The target is a TPM domain-containing protein from an unclassified Novosphingobium.

Target sequence: MKFRGFAGLLLGASLLMTLGCKGDADATGAPFAASTEQPSGAPLTLQGRVNDAAGALTSDAEERLTRLSEALERTTGHQLVVVTTPSLGEKTISDYTRELGNRWGIGRKGVNDGIIVLVAPRERGARIEIGKGMTEQLPDTVCSEIMEQEMVPHFRRGDYDGGLEAGVSALIARLH

Starting minibinder: MSYEELTREERKERIRKIVEREMESAKRAEKAGSKWSHNPPLQVLFDPIPLEILKEVLEELRR

Predicted starting complex, target first:
């Protein structure tokens, strides 16, 4: 056996941990309470132009969204990413999306032309976050209309492929 | 959560909490010099917010 199966693994401190674990079998709260809390796990890592951490997209939709994002960057220089997240945790969708955009460095420095399209299926929300360099081309009312008219009808029936493809296509149409 | 089982006041309180948290988020981002736009309303819910309730909440929060 490689490193696995070392029953004598020298966490001798593990014997000291038995002091606090004696009632765990009776307090099996995990079945009822655990599903209502998301741990503050590791932040999402950037995987590409499409980051389907919620598992909400088909591979075909990921490919089509990727091609749309690539074409936009080729013709305009603007960076558009798509994100699905399994949970916002305790954050607002705005905080969550901005933190991703800042951590991932979406958009060109000094141009501030990043675009993030995010869906949170668990919280039943969506957000289009745009850099300050984009507000003239994508006014707030336009972004809200795209989400409400093109995306949300799909999301309400669980069609994340259709909603994201429609929303991204509508955004791109405004940028040409 | 289904709005069918919520009273008008319960729906309004839920909406108020969402709006307050988003407004505070926008204030923090502006104070930090964020490169991102602060678009209210910043979140689109899959379940529509009744317009009259949203107007009441926004007016109350301006005070």
């Amino acid at each position: 056996m490689k490193f696995r199966g070392f029953a004598g693994l020298l966490l001798g401190a593990s014997l000291l941990m038995t002091l606090g674990c004696k009632g765990d079998a009776d307090a099996t709260g995990a079945p009822f309470a655990a599903s209502t809390e998301q741990p503050s796990g590791a932040p999402l890592t950037l995987q590409g132009r499409v980051n389907d951490a919620a598992g909400a997209l088909t591979s075909d939709a990921e490919e089509r969204l990727t091609r749309l994002s690539e074409a936009l960057e080729r013709t305009t220089g603007h960076q558009l990413v798509v994100v699905t997240t399994p949970s916002l945790g305790e954050k607002t969708i705005s905080d969550y999306t901005r933190e991703l955009g800042n951590r991932w460095g979406i958009g060109r420095k000094g141009v501030n032309d990043g675009i993030i399209v995010l869906v949170a299926p668990r919280e039943r929300g969506a957000r289009i976050e745009i850099g300050k360099g984009m507000t003239e081309q994508l006014p707030d009312t336009v972004c809200s209309e795209i989400m409400e008219q093109e995306m949300v009808p799909h999301f309400r029936r669980g069609d994340y492929d259709g909603g994201l493809e429609a929303g991204v296509s509508a955004l791109i149409a405004r940028l040409h | 959560m289904s709005y069918e089982e919520l009273t008008r006041e319960e729906r309004k309180e839920r909406i108020r909490k969402i709006v307050e948290r988003e407004m505070e988020s926008a204030k923090r981002a502006e104070k930090a010099g964020s490169k991102w736009s602060h678009n209210p309303p910043l979140q689109v819910l899959f379940d529509p917010i009744p317009l009259e309730i949203l107007k009441e909440v926004l007016e109350e929060l301006r005070r």

All structures and binding changes here are computed by a model that predicts and rates each variant's interface; none is measured.

## Step 1: positions 22, 45 and 46

Mutating the binder's glutamate 22 to aspartate, leucine 45 to valine and phenylalanine 46 to methionine gives a poorer predicted binder. Asp22 still hydrogen-bonds to target Ser94, and position 45 remains peripheral. Met46 lies against target Phe155 and Tyr160 but loses a backbone hydrogen bond to Arg156; a ring may suit this aromatic patch better. The starting design stays.

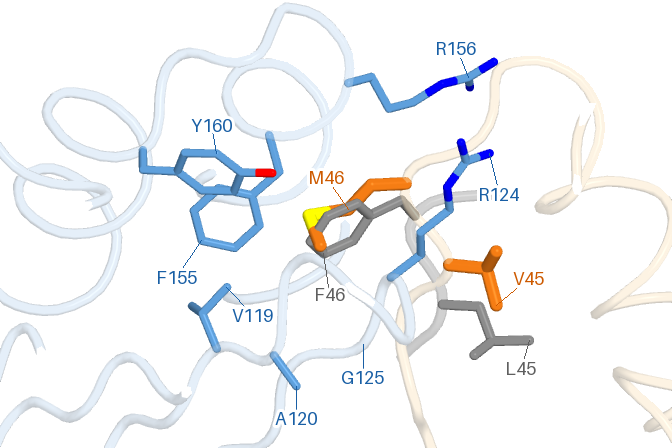
Phenylalanine 46 to methionine and leucine 45 to valine (old side chains gray, new orange), with target Arg124, Phe155 and Tyr160 in blue. Only one of the repeated predictions is pictured each time, with dashes for its possible hydrogen bonds; the description keeps to bonds found in a majority of the models.

## Step 2: positions 21, 29 and 36

Arginine 21 to phenylalanine, alanine 29 to leucine and tryptophan 36 to phenylalanine bring a large predicted loss and are dropped. The variant has no reliable placement on the target. Binder Trp36 normally fills a pocket lined by target Arg98, Ile106 and Ile116 and hydrogen-bonds to Asn102. Phenylalanine is smaller and lacks that donor, which may contribute.

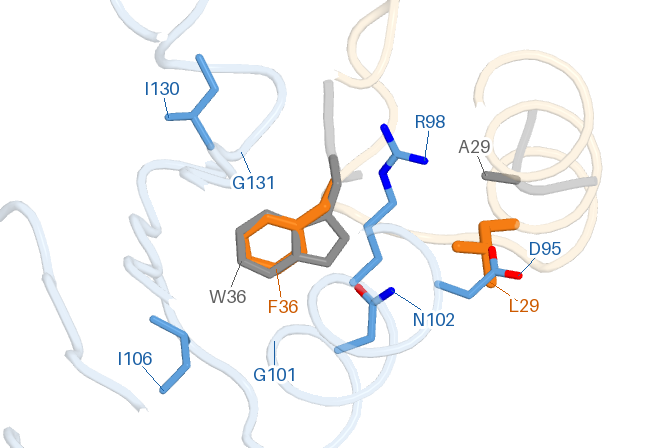
Tryptophan 36 to phenylalanine and alanine 29 to leucine, with target Arg98, Asn102 and Ile106.

## Step 3: positions 22, 28 and 47

With glutamate 22 to tyrosine, arginine 28 to tyrosine and aspartate 47 to glutamine, the design badly underperforms in silico and is set aside. Its pose is uncertain. Neutral side chains cannot keep the salt bridges from binder Arg28 to target Asp95 and binder Asp47 to target Arg124, and tyrosine may crowd target Ser94.

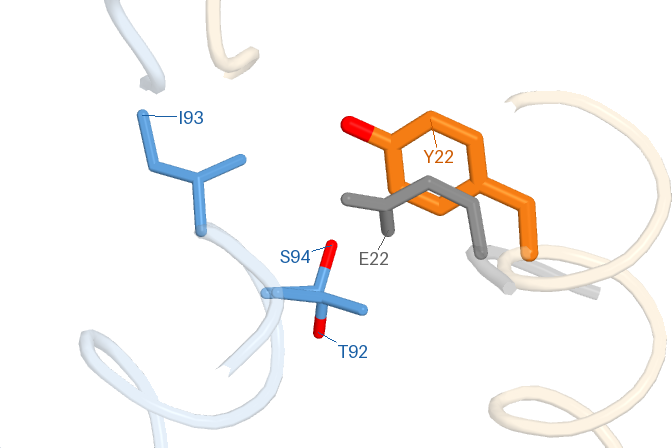
Glutamate 22 to tyrosine, overlaid on the earlier pose beside target Thr92, Ile93 and Ser94.

## Step 4: positions 22, 26 and 43

Glutamate 22 to arginine, alanine 26 to leucine and glutamine 43 to methionine are expected to hurt greatly and are not kept. No dependable complex emerges. Bulkier residues on the binder's first helix, one of them positive, may sit poorly near target Ser94 and Arg98.

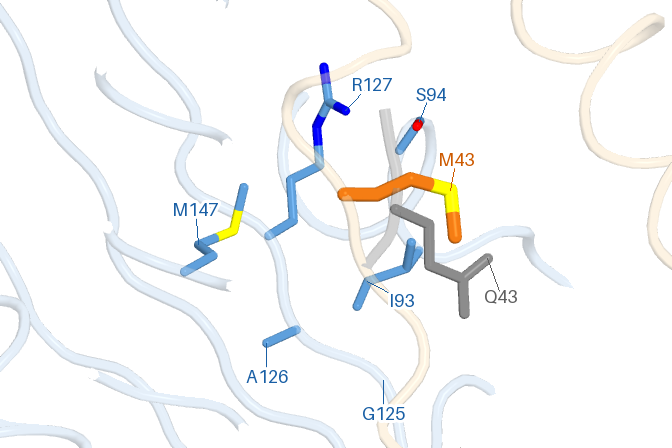
Glutamine 43 to methionine, with target Ile93, Arg127 and Met147.

## Step 5: positions 28, 36 and 37

Arginine 28 to glutamine, tryptophan 36 to glutamate and serine 37 to tryptophan are predicted to diminish binding, so the starting design remains. The binder shifts, letting Trp37 take over the vacated pocket and the hydrogen bond to target Asn102, which suggests a strong preference for tryptophan there. However, the salt bridge to target Asp95 and the first helix's contacts with target Arg98 disappear.

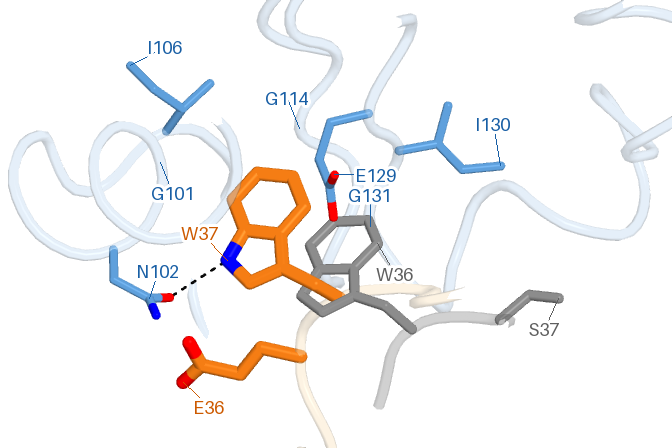
Serine 37 to tryptophan and tryptophan 36 to glutamate near target Asn102 and Ile130, with the old binder overlaid on the new pose.

## Step 6: position 47

Aspartate 47 to histidine leaves predicted binding about the same and is not adopted. His47 rests against target Arg124 in place of the salt bridge, so that charge pair appears dispensable. Elsewhere, a hydrogen bond to the target backbone appears at Ile93 and another goes at Ala126.

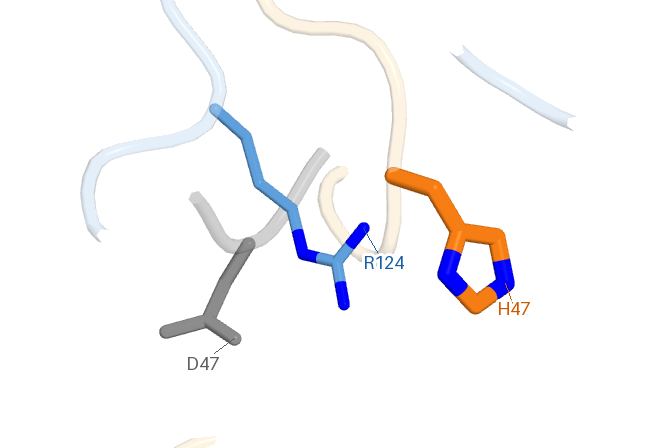
Aspartate 47 to histidine beside target Arg124, with the old binder overlaid on the new pose.

## Step 7: positions 21, 36 and 44

Arginine 21 to tryptophan, tryptophan 36 to valine and valine 44 to methionine make a far poorer predicted binder, which is discarded. Its placement is too uncertain to read contacts. Valine probably underfills the tryptophan pocket, while methionine may be too long where binder Val44 meets target Met147 and Val152.

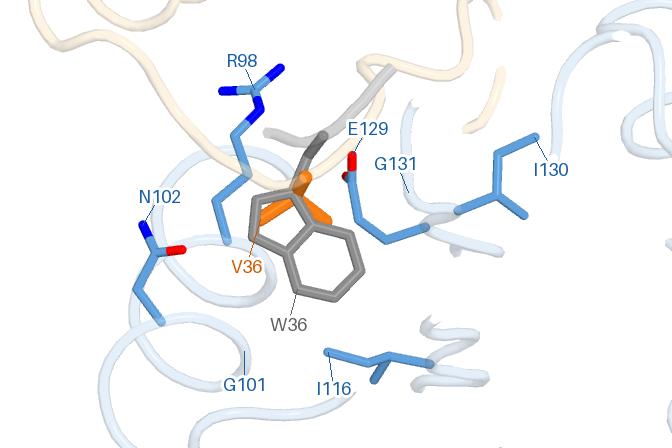
Tryptophan 36 to valine, overlaid on the earlier pose among target Arg98, Asn102 and Ile116.

## Step 8: positions 25, 36 and 46

Serine 25 to asparagine, tryptophan 36 to lysine and phenylalanine 46 to tyrosine are predicted to diminish binding sharply and are rejected. There is no trustworthy pose. Lysine would bring charge into a largely nonpolar pocket, and asparagine may disturb binder Ser25's hydrogen bonds to target Asp95 and Arg98.

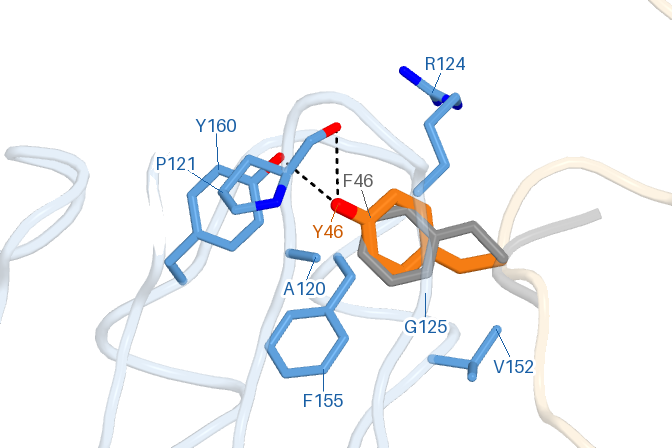
Phenylalanine 46 to tyrosine, with target Val152, Phe155 and Tyr160.

## Step 9: positions 38, 41 and 43

Histidine 38 to alanine, proline 41 to glutamate and glutamine 43 to methionine produce a large predicted gain, making this the best design so far. The pose shifts. Binder Met43 reaches target Arg127 as well as Ile93, while Ala38 only grazes the surface. The binder's backbone gains hydrogen bonds from Asn39, Glu41 and Leu42 to target Arg127, Ser144 and Ile128, respectively.

Removing proline frees a backbone amide and may let the loop settle along the target's strand. No mutation is isolated, though, and Met43 also features in the predicted loss of step 4.

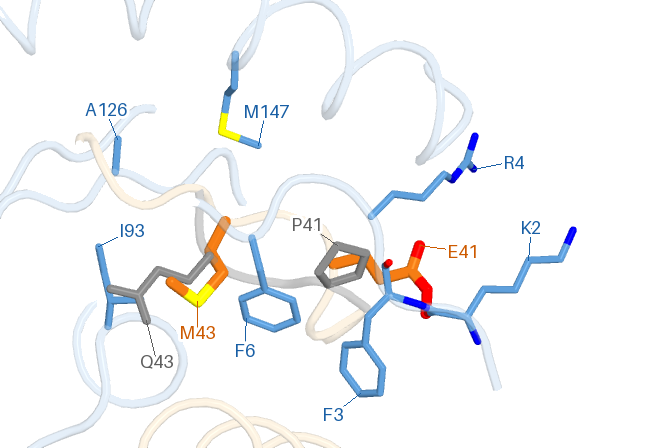
Glutamine 43 to methionine and proline 41 to glutamate, with target Phe3, Ile93, Ala126 and Met147.

## Step 10: positions 14, 28 and 47

Arginine 14 to asparagine, arginine 28 to glutamine and aspartate 47 to glutamate are expected to hurt, so the step 9 design stays. Position 14 has no lasting contact either way. Gln28 gives up the salt bridge to target Asp95, and Glu47 touches target Arg124 without pairing charges. Given step 6, losing Arg28 is the likelier cause.

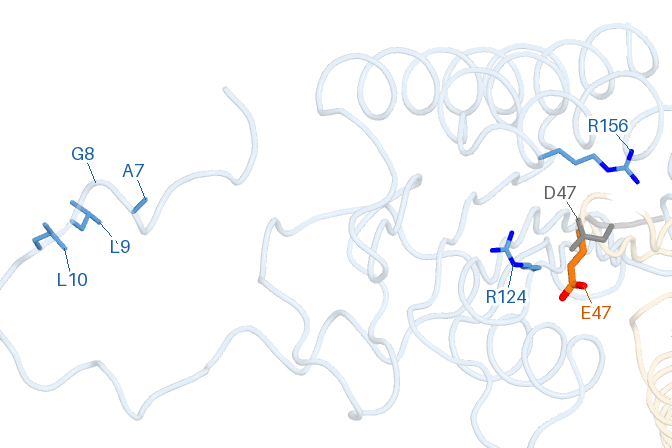
Aspartate 47 to glutamate, with target Leu9, Arg124 and Arg156.

## Step 11: positions 5, 23 and 39

Carrying glutamate 5 to aspartate, methionine 23 to leucine and asparagine 39 to serine, the variant outperforms the best design so far in silico and replaces it. The smaller Ser39 keeps the hydrogen bonds to target Arg127 and Asp140, Leu23 lets go of target Phe3, and position 5 stays outside the interface. As the pose shifts, binder Asp47 pairs with target Arg156 and binder Glu41 releases target Ser144. These exchanges do not clearly explain the gain.

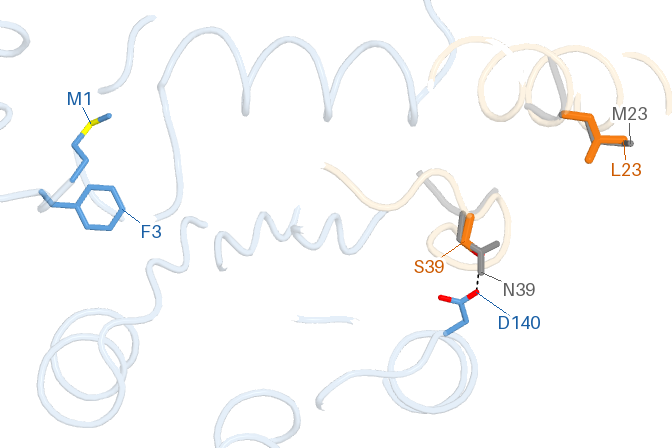
Asparagine 39 to serine and methionine 23 to leucine, with target Met1, Phe3 and Asp140.

## Step 12: positions 35, 36 and 46

Lysine 35 to threonine, tryptophan 36 to glutamate and phenylalanine 46 to tyrosine cause a large predicted loss and are dropped. Thr35 retains the backbone bond to target Lys132, and Tyr46 adds a hydrogen bond to target Tyr160. Glu36 is the main suspect: it forfeits most of the pocket contacts and puts a negative charge beside target Glu129.

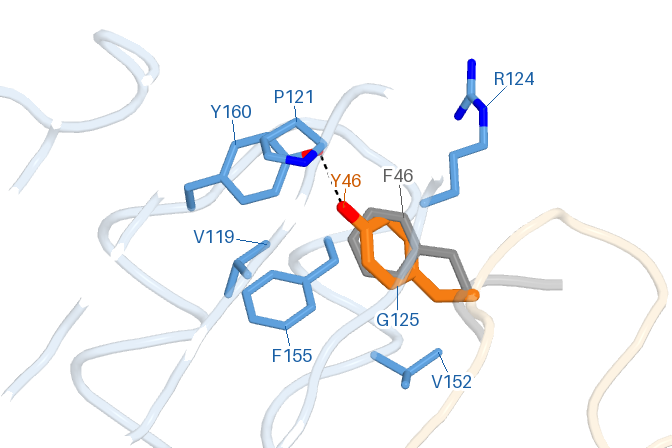
Phenylalanine 46 to tyrosine, with target Val119, Phe155 and Tyr160.

## Step 13: position 50

Proline 50 to asparagine is predicted to boost binding and is carried forward. Neither residue steadily touches the target from this spot in the binder's second helix, so the effect seems indirect, perhaps through a less constrained backbone. The binder resettles and sheds a few contacts, while the backbones of its Ala38, Glu41 and Leu42 gain hydrogen bonds to target Glu129, Ser144 and Arg127, respectively.

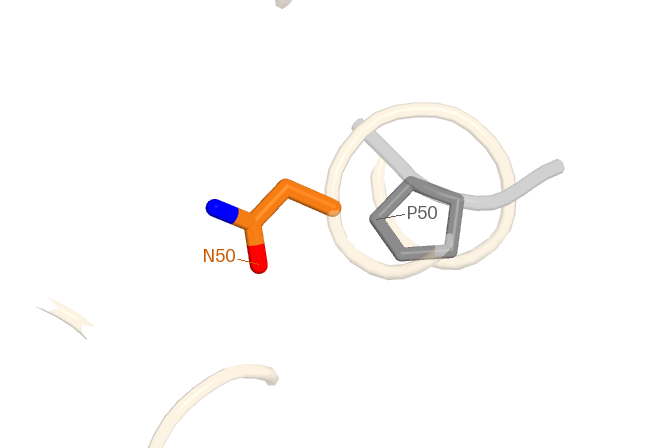
Proline 50 to asparagine, with the old binder overlaid on the new pose and no target residue near enough to draw.

## Step 14: position 34

Serine 34 to glutamate makes little difference in silico, and serine stays. Glu34 keeps the backbone bond to target Lys132 and adds a hydrogen bond to target Asn102, which may merely replace bonds to water.

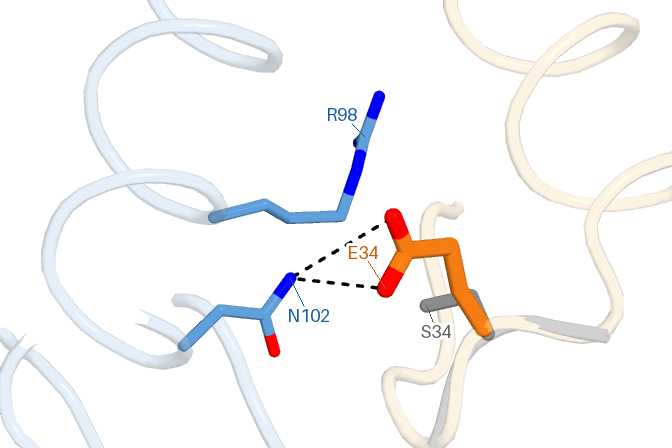
Serine 34 to glutamate, with target Arg98 and Asn102.

## Step 15: position 41

Glutamate 41 to alanine is expected neither to help nor to hurt, and is not kept. The hydrogen bond to target Ser144 comes from the binder's backbone and survives. Any contribution from this position in step 9 therefore probably comes from removing proline.

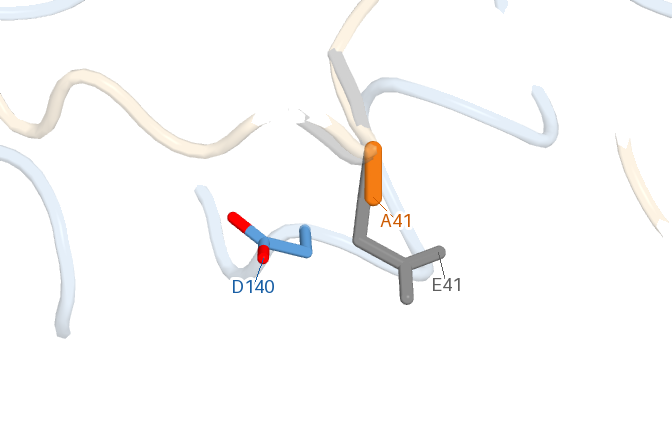
Glutamate 41 to alanine, with target Asp140.

## Step 16: positions 25, 35 and 45

Serine 25 to phenylalanine, lysine 35 to aspartate and leucine 45 to glutamate yield a much poorer predicted binder, with no convincing bound arrangement. Phenylalanine cannot reproduce serine's hydrogen bonds to target Asp95 and Arg98 and may not fit there, though the new acidic residues could also contribute.

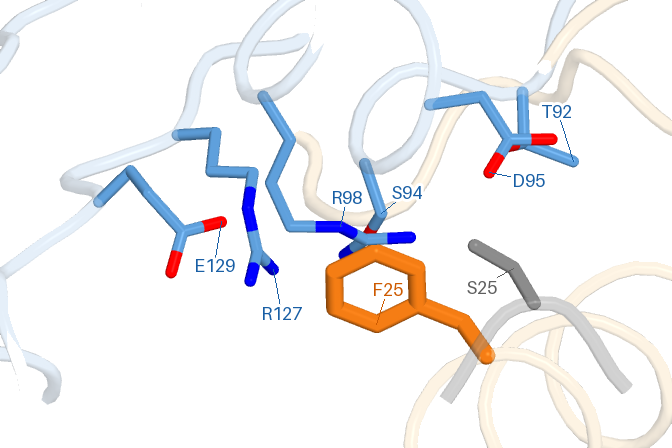
Serine 25 to phenylalanine, overlaid on the earlier pose near target Ser94, Asp95 and Arg98.

## What the predictions favor

The best design overall combines the mutations of steps 9, 11 and 13. It is a far better predicted binder than the start, with a confidently modelled interface.

Final sequence: MSYEDLTREERKERIRKIVERELESAKRAEKAGSKWSASPELMVLFDPINLEILKEVLEELRR

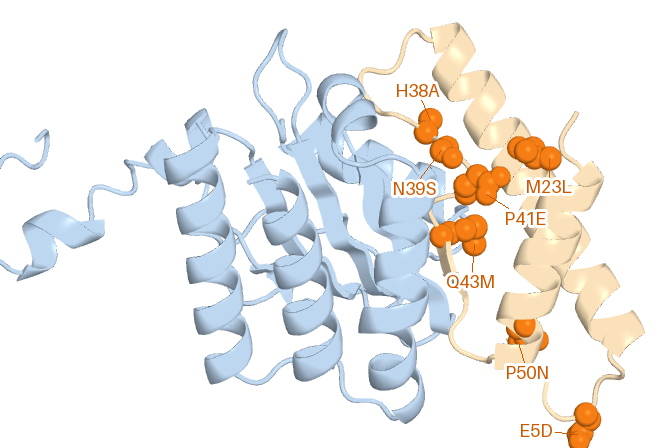
The final complex, with the target pale blue, the binder pale orange and side chains that differ from the start as orange spheres.

The predictions favor a tryptophan at binder position 36, in the pocket by target Ile106, Ile116 and Asn102. Every variant replacing it fares worse, although each carries other mutations. Binder Ser37, Leu42, Val44 and Phe46 pair their backbones with the target strand from Arg124 to Ile130. Nonpolar side chains at binder 43, 44 and 46 cover target Ile93, Met147 and Phe155, respectively, and small residues suit binder 38 and 39.

On the binder's first helix, the favored face is polar: Arg21 and Glu22 near target Thr92, a small hydrogen-bonding residue at 25, and Arg28 opposite target Asp95. Binder positions 34, 41 and 47 each tolerate the single mutation tried. The predictions argue against proline at 50 and probably at 41, bulky replacements on the helix's contact face, and smaller or charged residues at 36.